# Designing a minibinder against an Eggerthellaceae nitroreductase

The target, a nitroreductase from Eggerthellaceae (possibly one domain of it): MTEATESKTFLEMTRDRWSVRRFSDQQISAEHMDRILEAGRNAPSACNYQPQRILVLQSDEAIATVRGVTGWAFNAPTVLLVCSDLTESWKNPDGCDSAEVDATIALDHMMMEAWECGVGSTWVRGFDERVMRKAFNVPDTWKIVALMPMGYPSEQARPSRWHFKRKSNEDLYRFL

The starting binder, 75 residues long: GEEAFEQLEELKERMVDEFGIEALGEIEEEEFSTAEDFMWELIDGLAEHAPGAPNVTLEDSVDMASELKEVIENN

Predicted complex (target, then binder):
Amino acid sequence: MTEATESKTFLEMTRDRWSVRRFSDQQISAEHMDRILEAGRNAPSACNYQPQRILVLQSDEAIATVRGVTGWAFNAPTVLLVCSDLTESWKNPDGCDSAEVDATIALDHMMMEAWECGVGSTWVRGFDERVMRKAFNVPDTWKIVALMPMGYPSEQARPSRWHFKRKSNEDLYRFL
Amino acid sequence: GEEAFEQLEELKERMVDEFGIEALGEIEEEEFSTAEDFMWELIDGLAEHAPGAPNVTLEDSVDMASELKEVIENN
């Protein structure tokens, strides 16, 4: 397909993507998962240290476990448990640690590639960290950053009304 | 059904009045033809706005989402 392609630009995808909380039972295909994982692997990080450590929860046991820890995994057939290795992250002498930032960038790359594949997602930061850590044997040296339930959206899934409410450029940016 | 809509409306009112999640007040049950659609709009609103509300803990928001889902499951 040459000139008749319906491909979307990245900018268009940033407008179109919304937080999906209702999913099809169909598991993400291996092809789409490989693309999502590659996008995360290509993310930039401070000093290229790549501290992100992501558990891809897909087995029946792993999904049942995460649903037992939080109600915010919804019916997603895949959940990313996004961590960052605090022993590998860049640290500013003044106490700033890039661990969470770097893992968040990687997750954002994965979220956008997922959308390109037709895979919806939502970001979840509200869960009991201690319970989650124990449930998946997360090493003490890893910071748990977020969960990202993901899957193909169900036919009934719709964006929330707040998705379309954006602050103005004047609120967000100042040119100096 | 009609009972599910009523139960969801009662939960919404509590979330607004008791917990201060004022954005949920923008959601009118009359907008929806099914209770499940009403429930999902409330869940979207919780996910978006509960963290910023003055009287809501993390555990509260999870409990509220569970309560909303139980209305649909029981009706």

The site combines the target's aromatic W72, F74, F127 and W162 with its positively charged R21, R22, R161 and K165. The binder's helix 3 runs across it, with helix 2 and the following loop near the target's R161 and W162, and helix 4 near its W72.

Every structure and every effect on binding described here is computed, not measured. Each design is built from and compared with the best one so far, called the parent.

## Around the target's arginines

How does A47V change predicted affinity for the target? The binder's A47, in helix 3, rests against the target's R21 and W72.

Result: It probably leaves it unchanged, and the parent stays. Valine keeps both contacts, while the binder's I27 picks up the target's R161 and its I43 loses the target's F74. There seems to be room for a small branched side chain, but no reward.

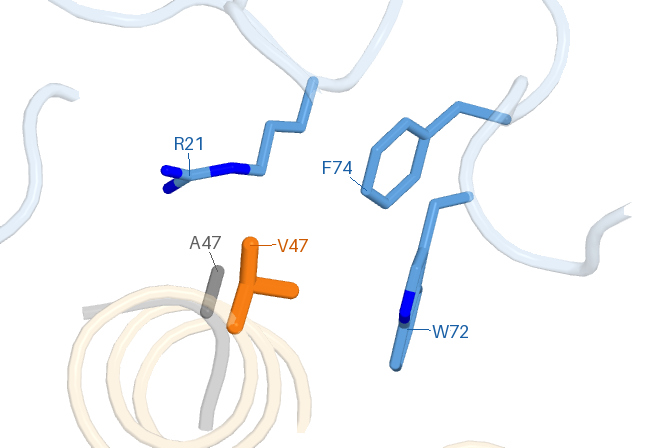
A47V beside the target's R21, W72 and F74, with the old side chain gray, the new one orange and target residues blue. In every panel, a dashed line is a polar contact in that particular model; the description keeps to bonds found in a majority of the models.

Is predicted binding gained or reduced with E26Y/I27V/E31L? In helix 2, E26 forms a backbone hydrogen bond with the target's R161 and a salt bridge with its K165. In the next loop, I27 touches the target's W162 and E31 pairs with its R161.

Result: Reduced, and the binder has no reliable placement. Removing two negative charges that face positive ones is a plausible cause, though the three replacements cannot be separated.

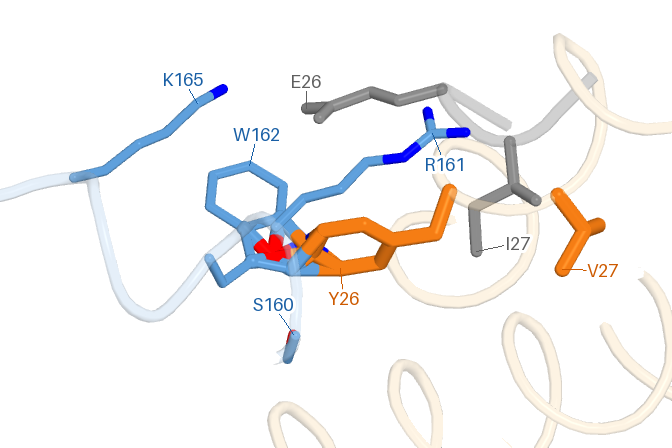
E26Y and I27V near the target's R161, W162 and K165.

Up, down, or flat: expected binding after F32Y/E41W/E48Y? The loop residue F32 grazes the target's R161. In helix 3, E41 lies against that arginine and forms a salt bridge with it, while E48 pairs with the target's R21 and touches its W162.

Result: Down, with no dependable model of the complex. Large rings may be poor substitutes for two charge pairs. The parent is kept.

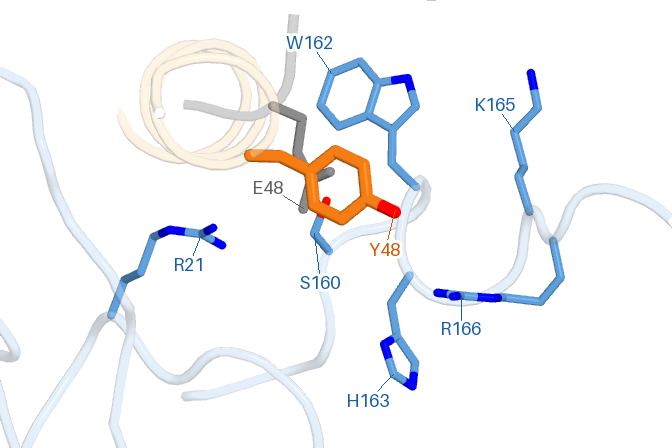
E48Y among the target's R21, S160, W162 and H163.

What does D44S do to predicted affinity? D44, in helix 3, forms a salt bridge with the target's R21 and touches its S160.

Result: Probably very little, so it is not adopted. Serine only brushes the target's R21. The binder's W40 and A47 gain the target's N75 and F74, respectively, and its E41 no longer lies against the target's R161. This salt bridge looks dispensable, perhaps because the binder's E48 pairs with the same arginine.

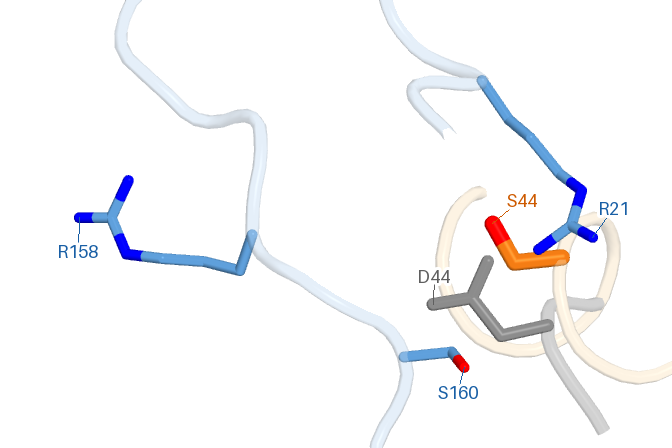
D44S with the target's R21, R158 and S160.

## Against the target's aromatic rings

Is modelled binding gained or reduced with L58S? L58, in helix 4, sits on the target's G126 and F127.

Result: Neither; it's about the same, and leucine stays. Serine makes only glancing contact with the target's G126, F127 and D128. The binder's W40 and I43 lose the target's F74, while its I27 gains the target's R161. The leucine's hydrophobic contact apparently adds little.

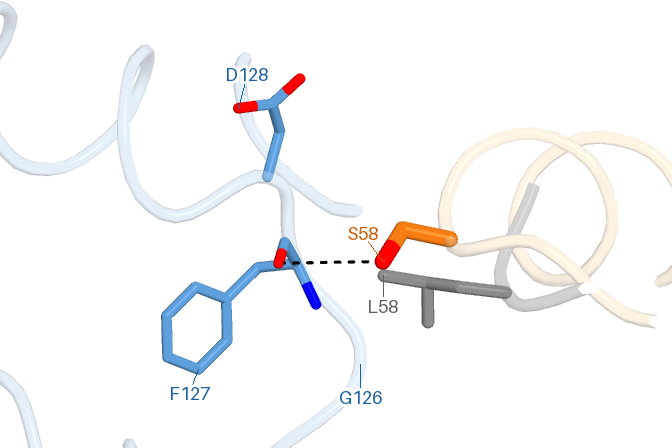
L58S next to the target's G126, F127 and D128.

Up, down, or flat: predicted binding after I27Y/H49L/A65L? I27 and helix 3's H49 both touch the target's W162, H49 with a hydrogen bond. A65, in helix 4, meets the target's W72.

Result: Flat, so the parent stands. Y27 touches the target's R161 and W162 and hydrogen-bonds to the latter, while L49 keeps its contact but cannot make that bond. L65 covers the target's G71 and W72. The binder's E41 loses the target's R161, salt bridge included. Gains and losses may be cancelling.

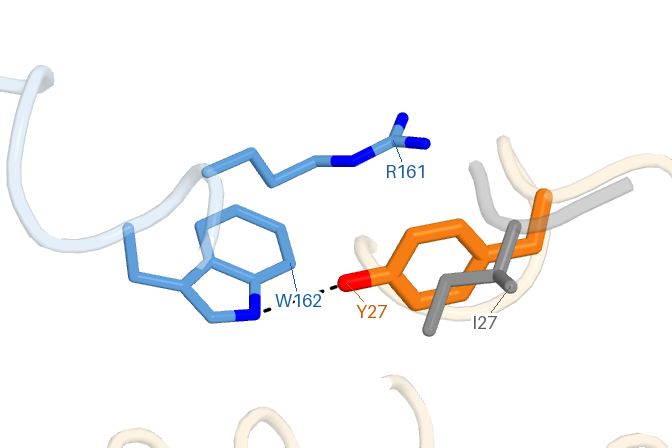
I27Y beside the target's R161 and W162.

How does D37Q/W40D/E41W change expected affinity? All three lie in helix 3: D37 skims the target's R22 and R158, W40 rests on its R21, R22 and F74, and E41 pairs with its R161.

Result: It probably lowers it, and the binding geometry becomes uncertain. Aspartate cannot supply tryptophan's broad face, which suits both arginines and aromatic rings. However, E41W also appeared in an earlier weaker design, so the loss cannot be pinned on position 40.

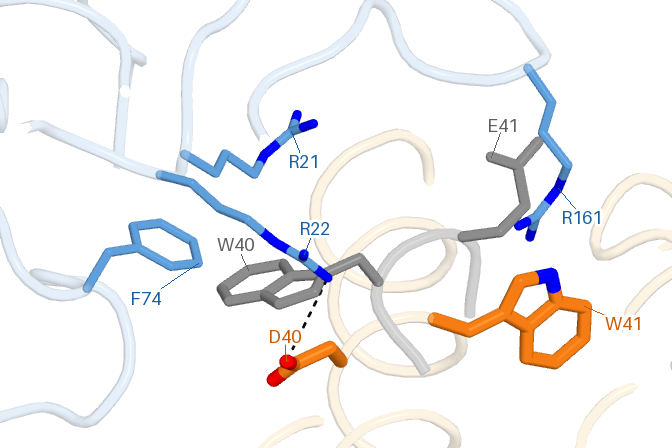
W40D and E41W near the target's R21, R22, F74 and R161.

Is computed binding gained or reduced with G45V/E48V/L58F? G45, in helix 3, just reaches the target's W162. E48 pairs with the target's R21, and L58 touches its G126 and F127.

Result: Reduced, with no clear docking position. The lost charge at 48 could be responsible, as could added bulk at 45 or 58.

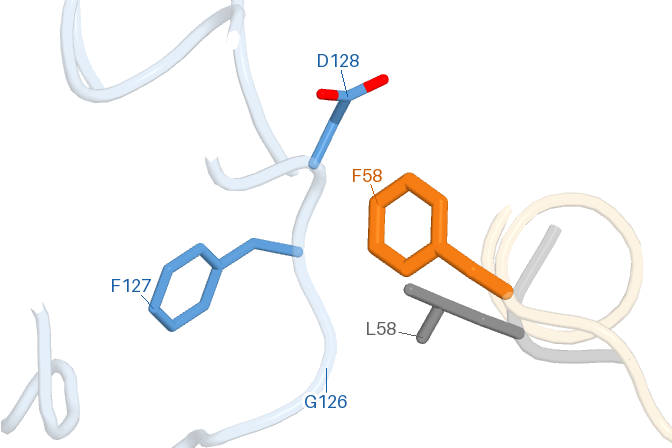
L58F, overlaid on the parent's pose, with the target's G126, F127 and D128.

## Between the target's R21 and W72

Up, down, or flat: expected binding after A23I/E31Q/A47L? A23, in helix 2, touches the target's W162, E31 pairs with its R161, and A47 meets its R21 and W72.

Result: Down, and the complex is poorly defined. Glutamine removes a charge, and the larger side chains may crowd spots where alanine fits. The parent continues.

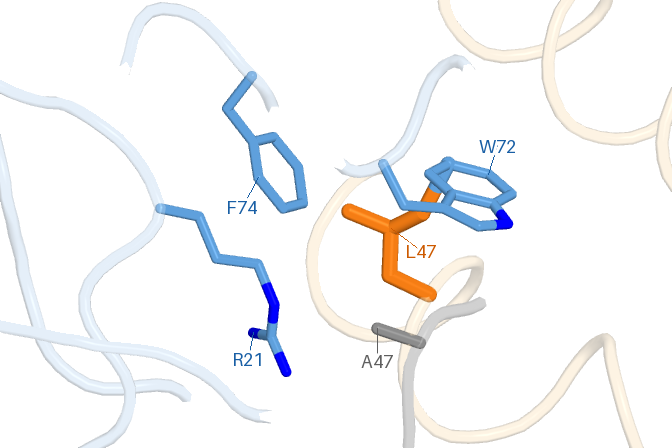
A47L with the target's R21, W72 and F74.

How does E48R alone change predicted affinity? E48 makes a salt bridge with the target's R21 and leans on its W162.

Result: It probably lowers it, leaving no trustworthy placement. Here a single position is responsible. A positive side chain facing the target's R21 likely turns attraction into repulsion, consistent with the weaker designs that put neutral tyrosine or valine here.

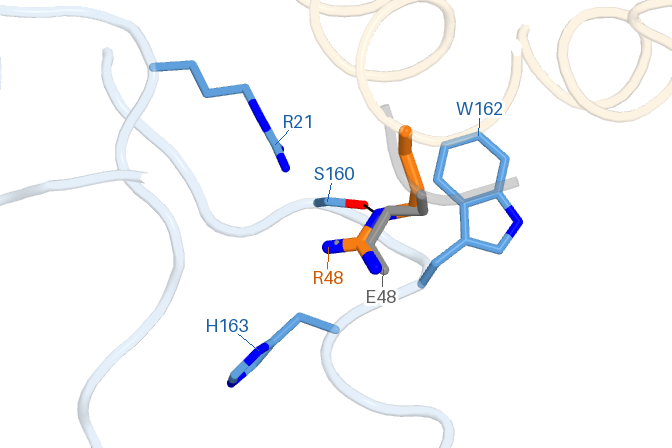
E48R near the target's R21, S160, W162 and H163.

Is predicted binding gained or reduced with A65L alone? The binder's A65 offers only a methyl group to the target's W72.

Result: Gained, and this becomes the parent. Leucine reaches the target's G71 as well as W72, probably burying more nonpolar surface. In hindsight, I27Y, H49L or both seem to have offset this benefit earlier.

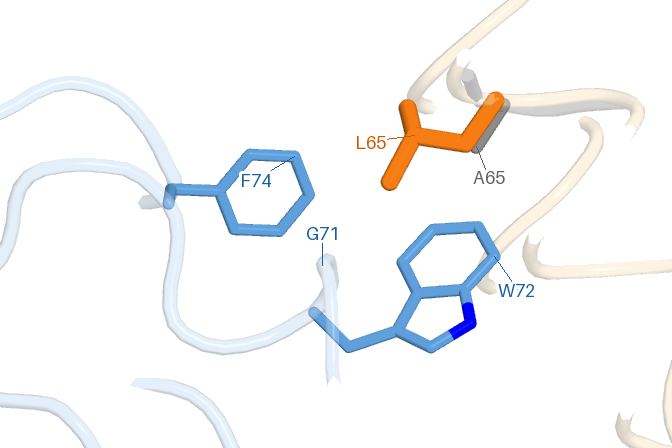
A65L beside the target's G71, W72 and F74.

Up, down, or flat: modelled binding after A47Y/E48N/S61Y? In the new parent, A47 touches the target's R21 and W72, and E48 pairs with its R21 and hydrogen-bonds to its S160. S61, in helix 4, grazes the target's W72.

Result: Sharply down, with no credible arrangement of the complex. Two tyrosines may overfill the space around the target's W72, and asparagine gives up the salt bridge.

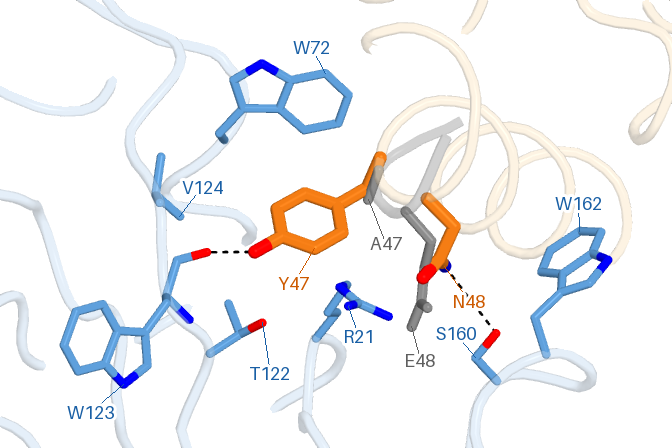
A47Y and E48N near the target's R21, W72, S160 and W162.

What does A23R/E31V/E48D do to predicted affinity? A23 touches the target's W162, E31 pairs with its R161, and E48 engages its R21 and S160.

Result: It probably lowers it greatly, and the binder cannot be placed with certainty. Aspartate keeps the charge but may be too short. The other replacements also make the binder more positive beside a positive patch, so the cause is unresolved.

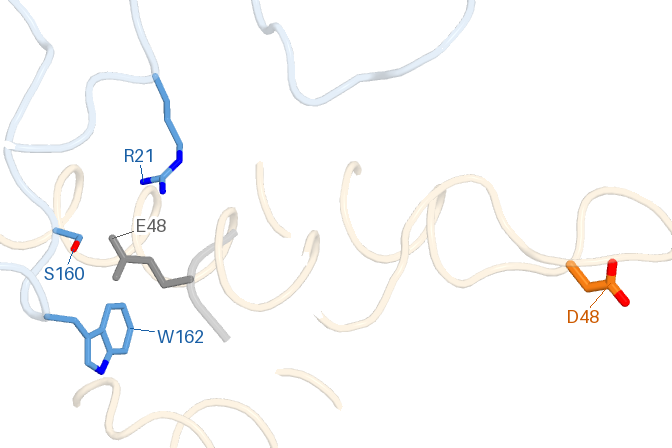
E48D, overlaid on the parent's pose, with the target's R21, S160 and W162.

## Near the target's G71 and W162

Is expected binding gained or reduced with L65F? The parent's L65 covers the target's G71 and W72.

Result: Reduced, so leucine stays. Phenylalanine keeps both contacts and adds the target's F74, but the binder's W40 and I43 lose that residue. The same losses were tolerated with L58S, so they are an incomplete explanation. Leucine may simply fit better than either a small alanine or a rigid ring.

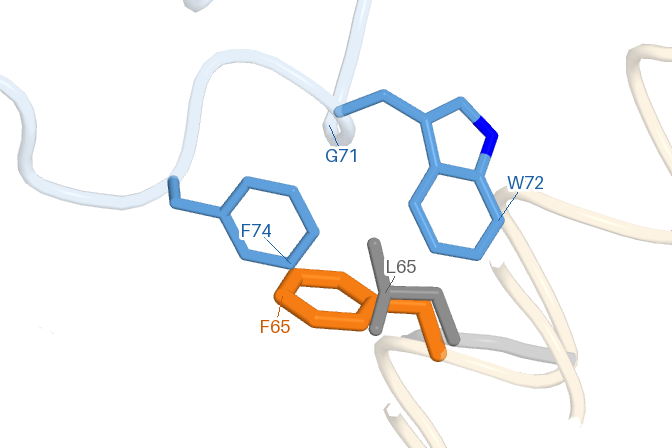
L65F with the target's G71, W72 and F74.

Up, down, or flat: predicted binding after K69R? The binder's K69, in helix 4, initially hydrogen-bonded to the backbone of the target's G71, but in this parent only skims its G71 and F74.

Result: Flat, and lysine is kept. Arginine is just as peripheral, though the binder's E48 regains contact with the target's W162. Exchanging positive side chains at the rim seems to matter little.

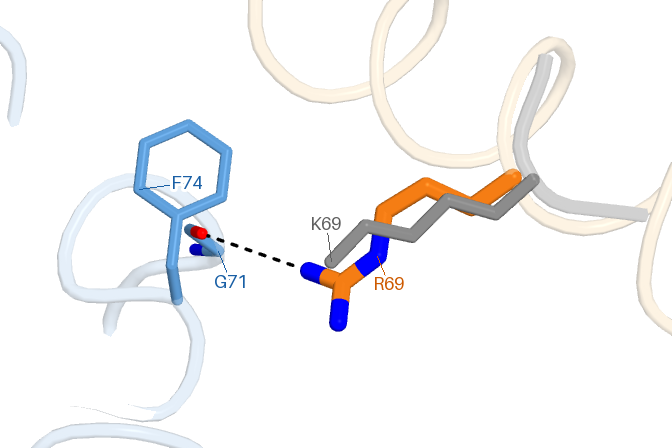
K69R near the target's G71 and F74.

How does H49N change computed affinity? H49 lies against the target's W162 and hydrogen-bonds to it.

Result: It probably leaves it unchanged, so histidine stays. Asparagine keeps the contact without the bond, and the binder's E48 trades its hydrogen bond to the target's S160 for contact with W162. Neither bond appears essential.

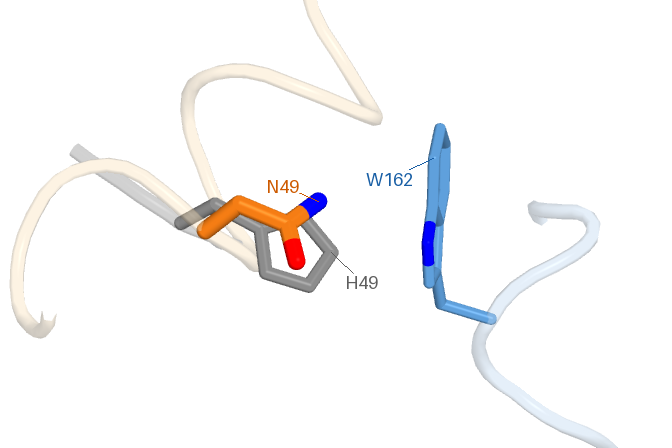
H49N beside the target's W162.

Is predicted binding gained or reduced with A35P/A50G/V62E? A35 and A50, in helix 3, have no consistent contact with the target. V62, in helix 4, now only brushes the target's W72.

Result: Gained, by a large margin, and all three are carried forward. E62 lies against the target's T70 and hydrogen-bonds both to it and to the backbone of the target's G71. Glutamate has the reach and the acceptor atoms that valine lacks, making it the most visible explanation. P35 and G50 stay off the interface but could influence the ends of helix 3, so no replacement earns sole credit.

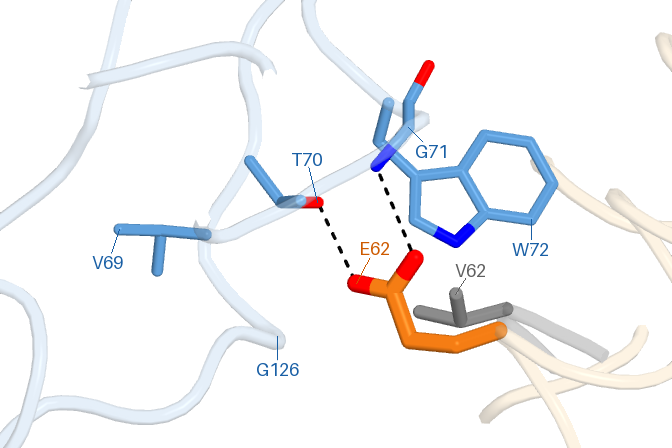
V62E among the target's V69, T70, G71, W72 and G126.

## What this target wants

The best design carries A35P/A50G/V62E/A65L. It is predicted to bind far better than the starting binder, with a confidently modelled interface.

Its sequence: GEEAFEQLEELKERMVDEFGIEALGEIEEEEFSTPEDFMWELIDGLAEHGPGAPNVTLEDSEDMLSELKEVIENN

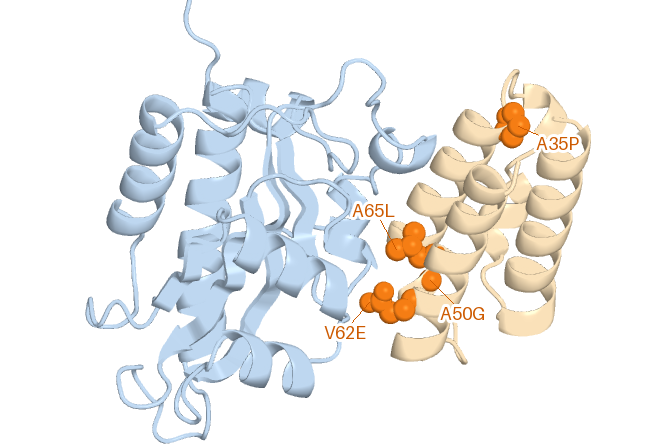
The final complex, with the target pale blue, the binder pale orange and the side chains that differ from the start as orange spheres.

The predictions favor acidic side chains facing the target's positive patch. The clearest case is the binder's E48 opposite the target's R21: every design that changes it fares worse. The binder's E26, E31 and E41 pair with the target's K165 or R161 and look worth keeping, though none was changed alone.

Around the target's W72 and F74, they favor well-fitted nonpolar side chains: leucine at binder position 65, alanine or valine at 47, and the retained W40, I43 and L46. Polar groups complete this patch in the best design, with the binder's E62 hydrogen-bonding to the target's T70 and G71, and its S61 to the target's W72. The binder's A23, I27 and H49 cover the target's W162.

Binder positions 44, 49, 58 and 69 tolerate the single replacements tried. The predictions argue against a positive charge at 48 and phenylalanine at 65 and, less directly, against large side chains at 47 or removing several acids at once.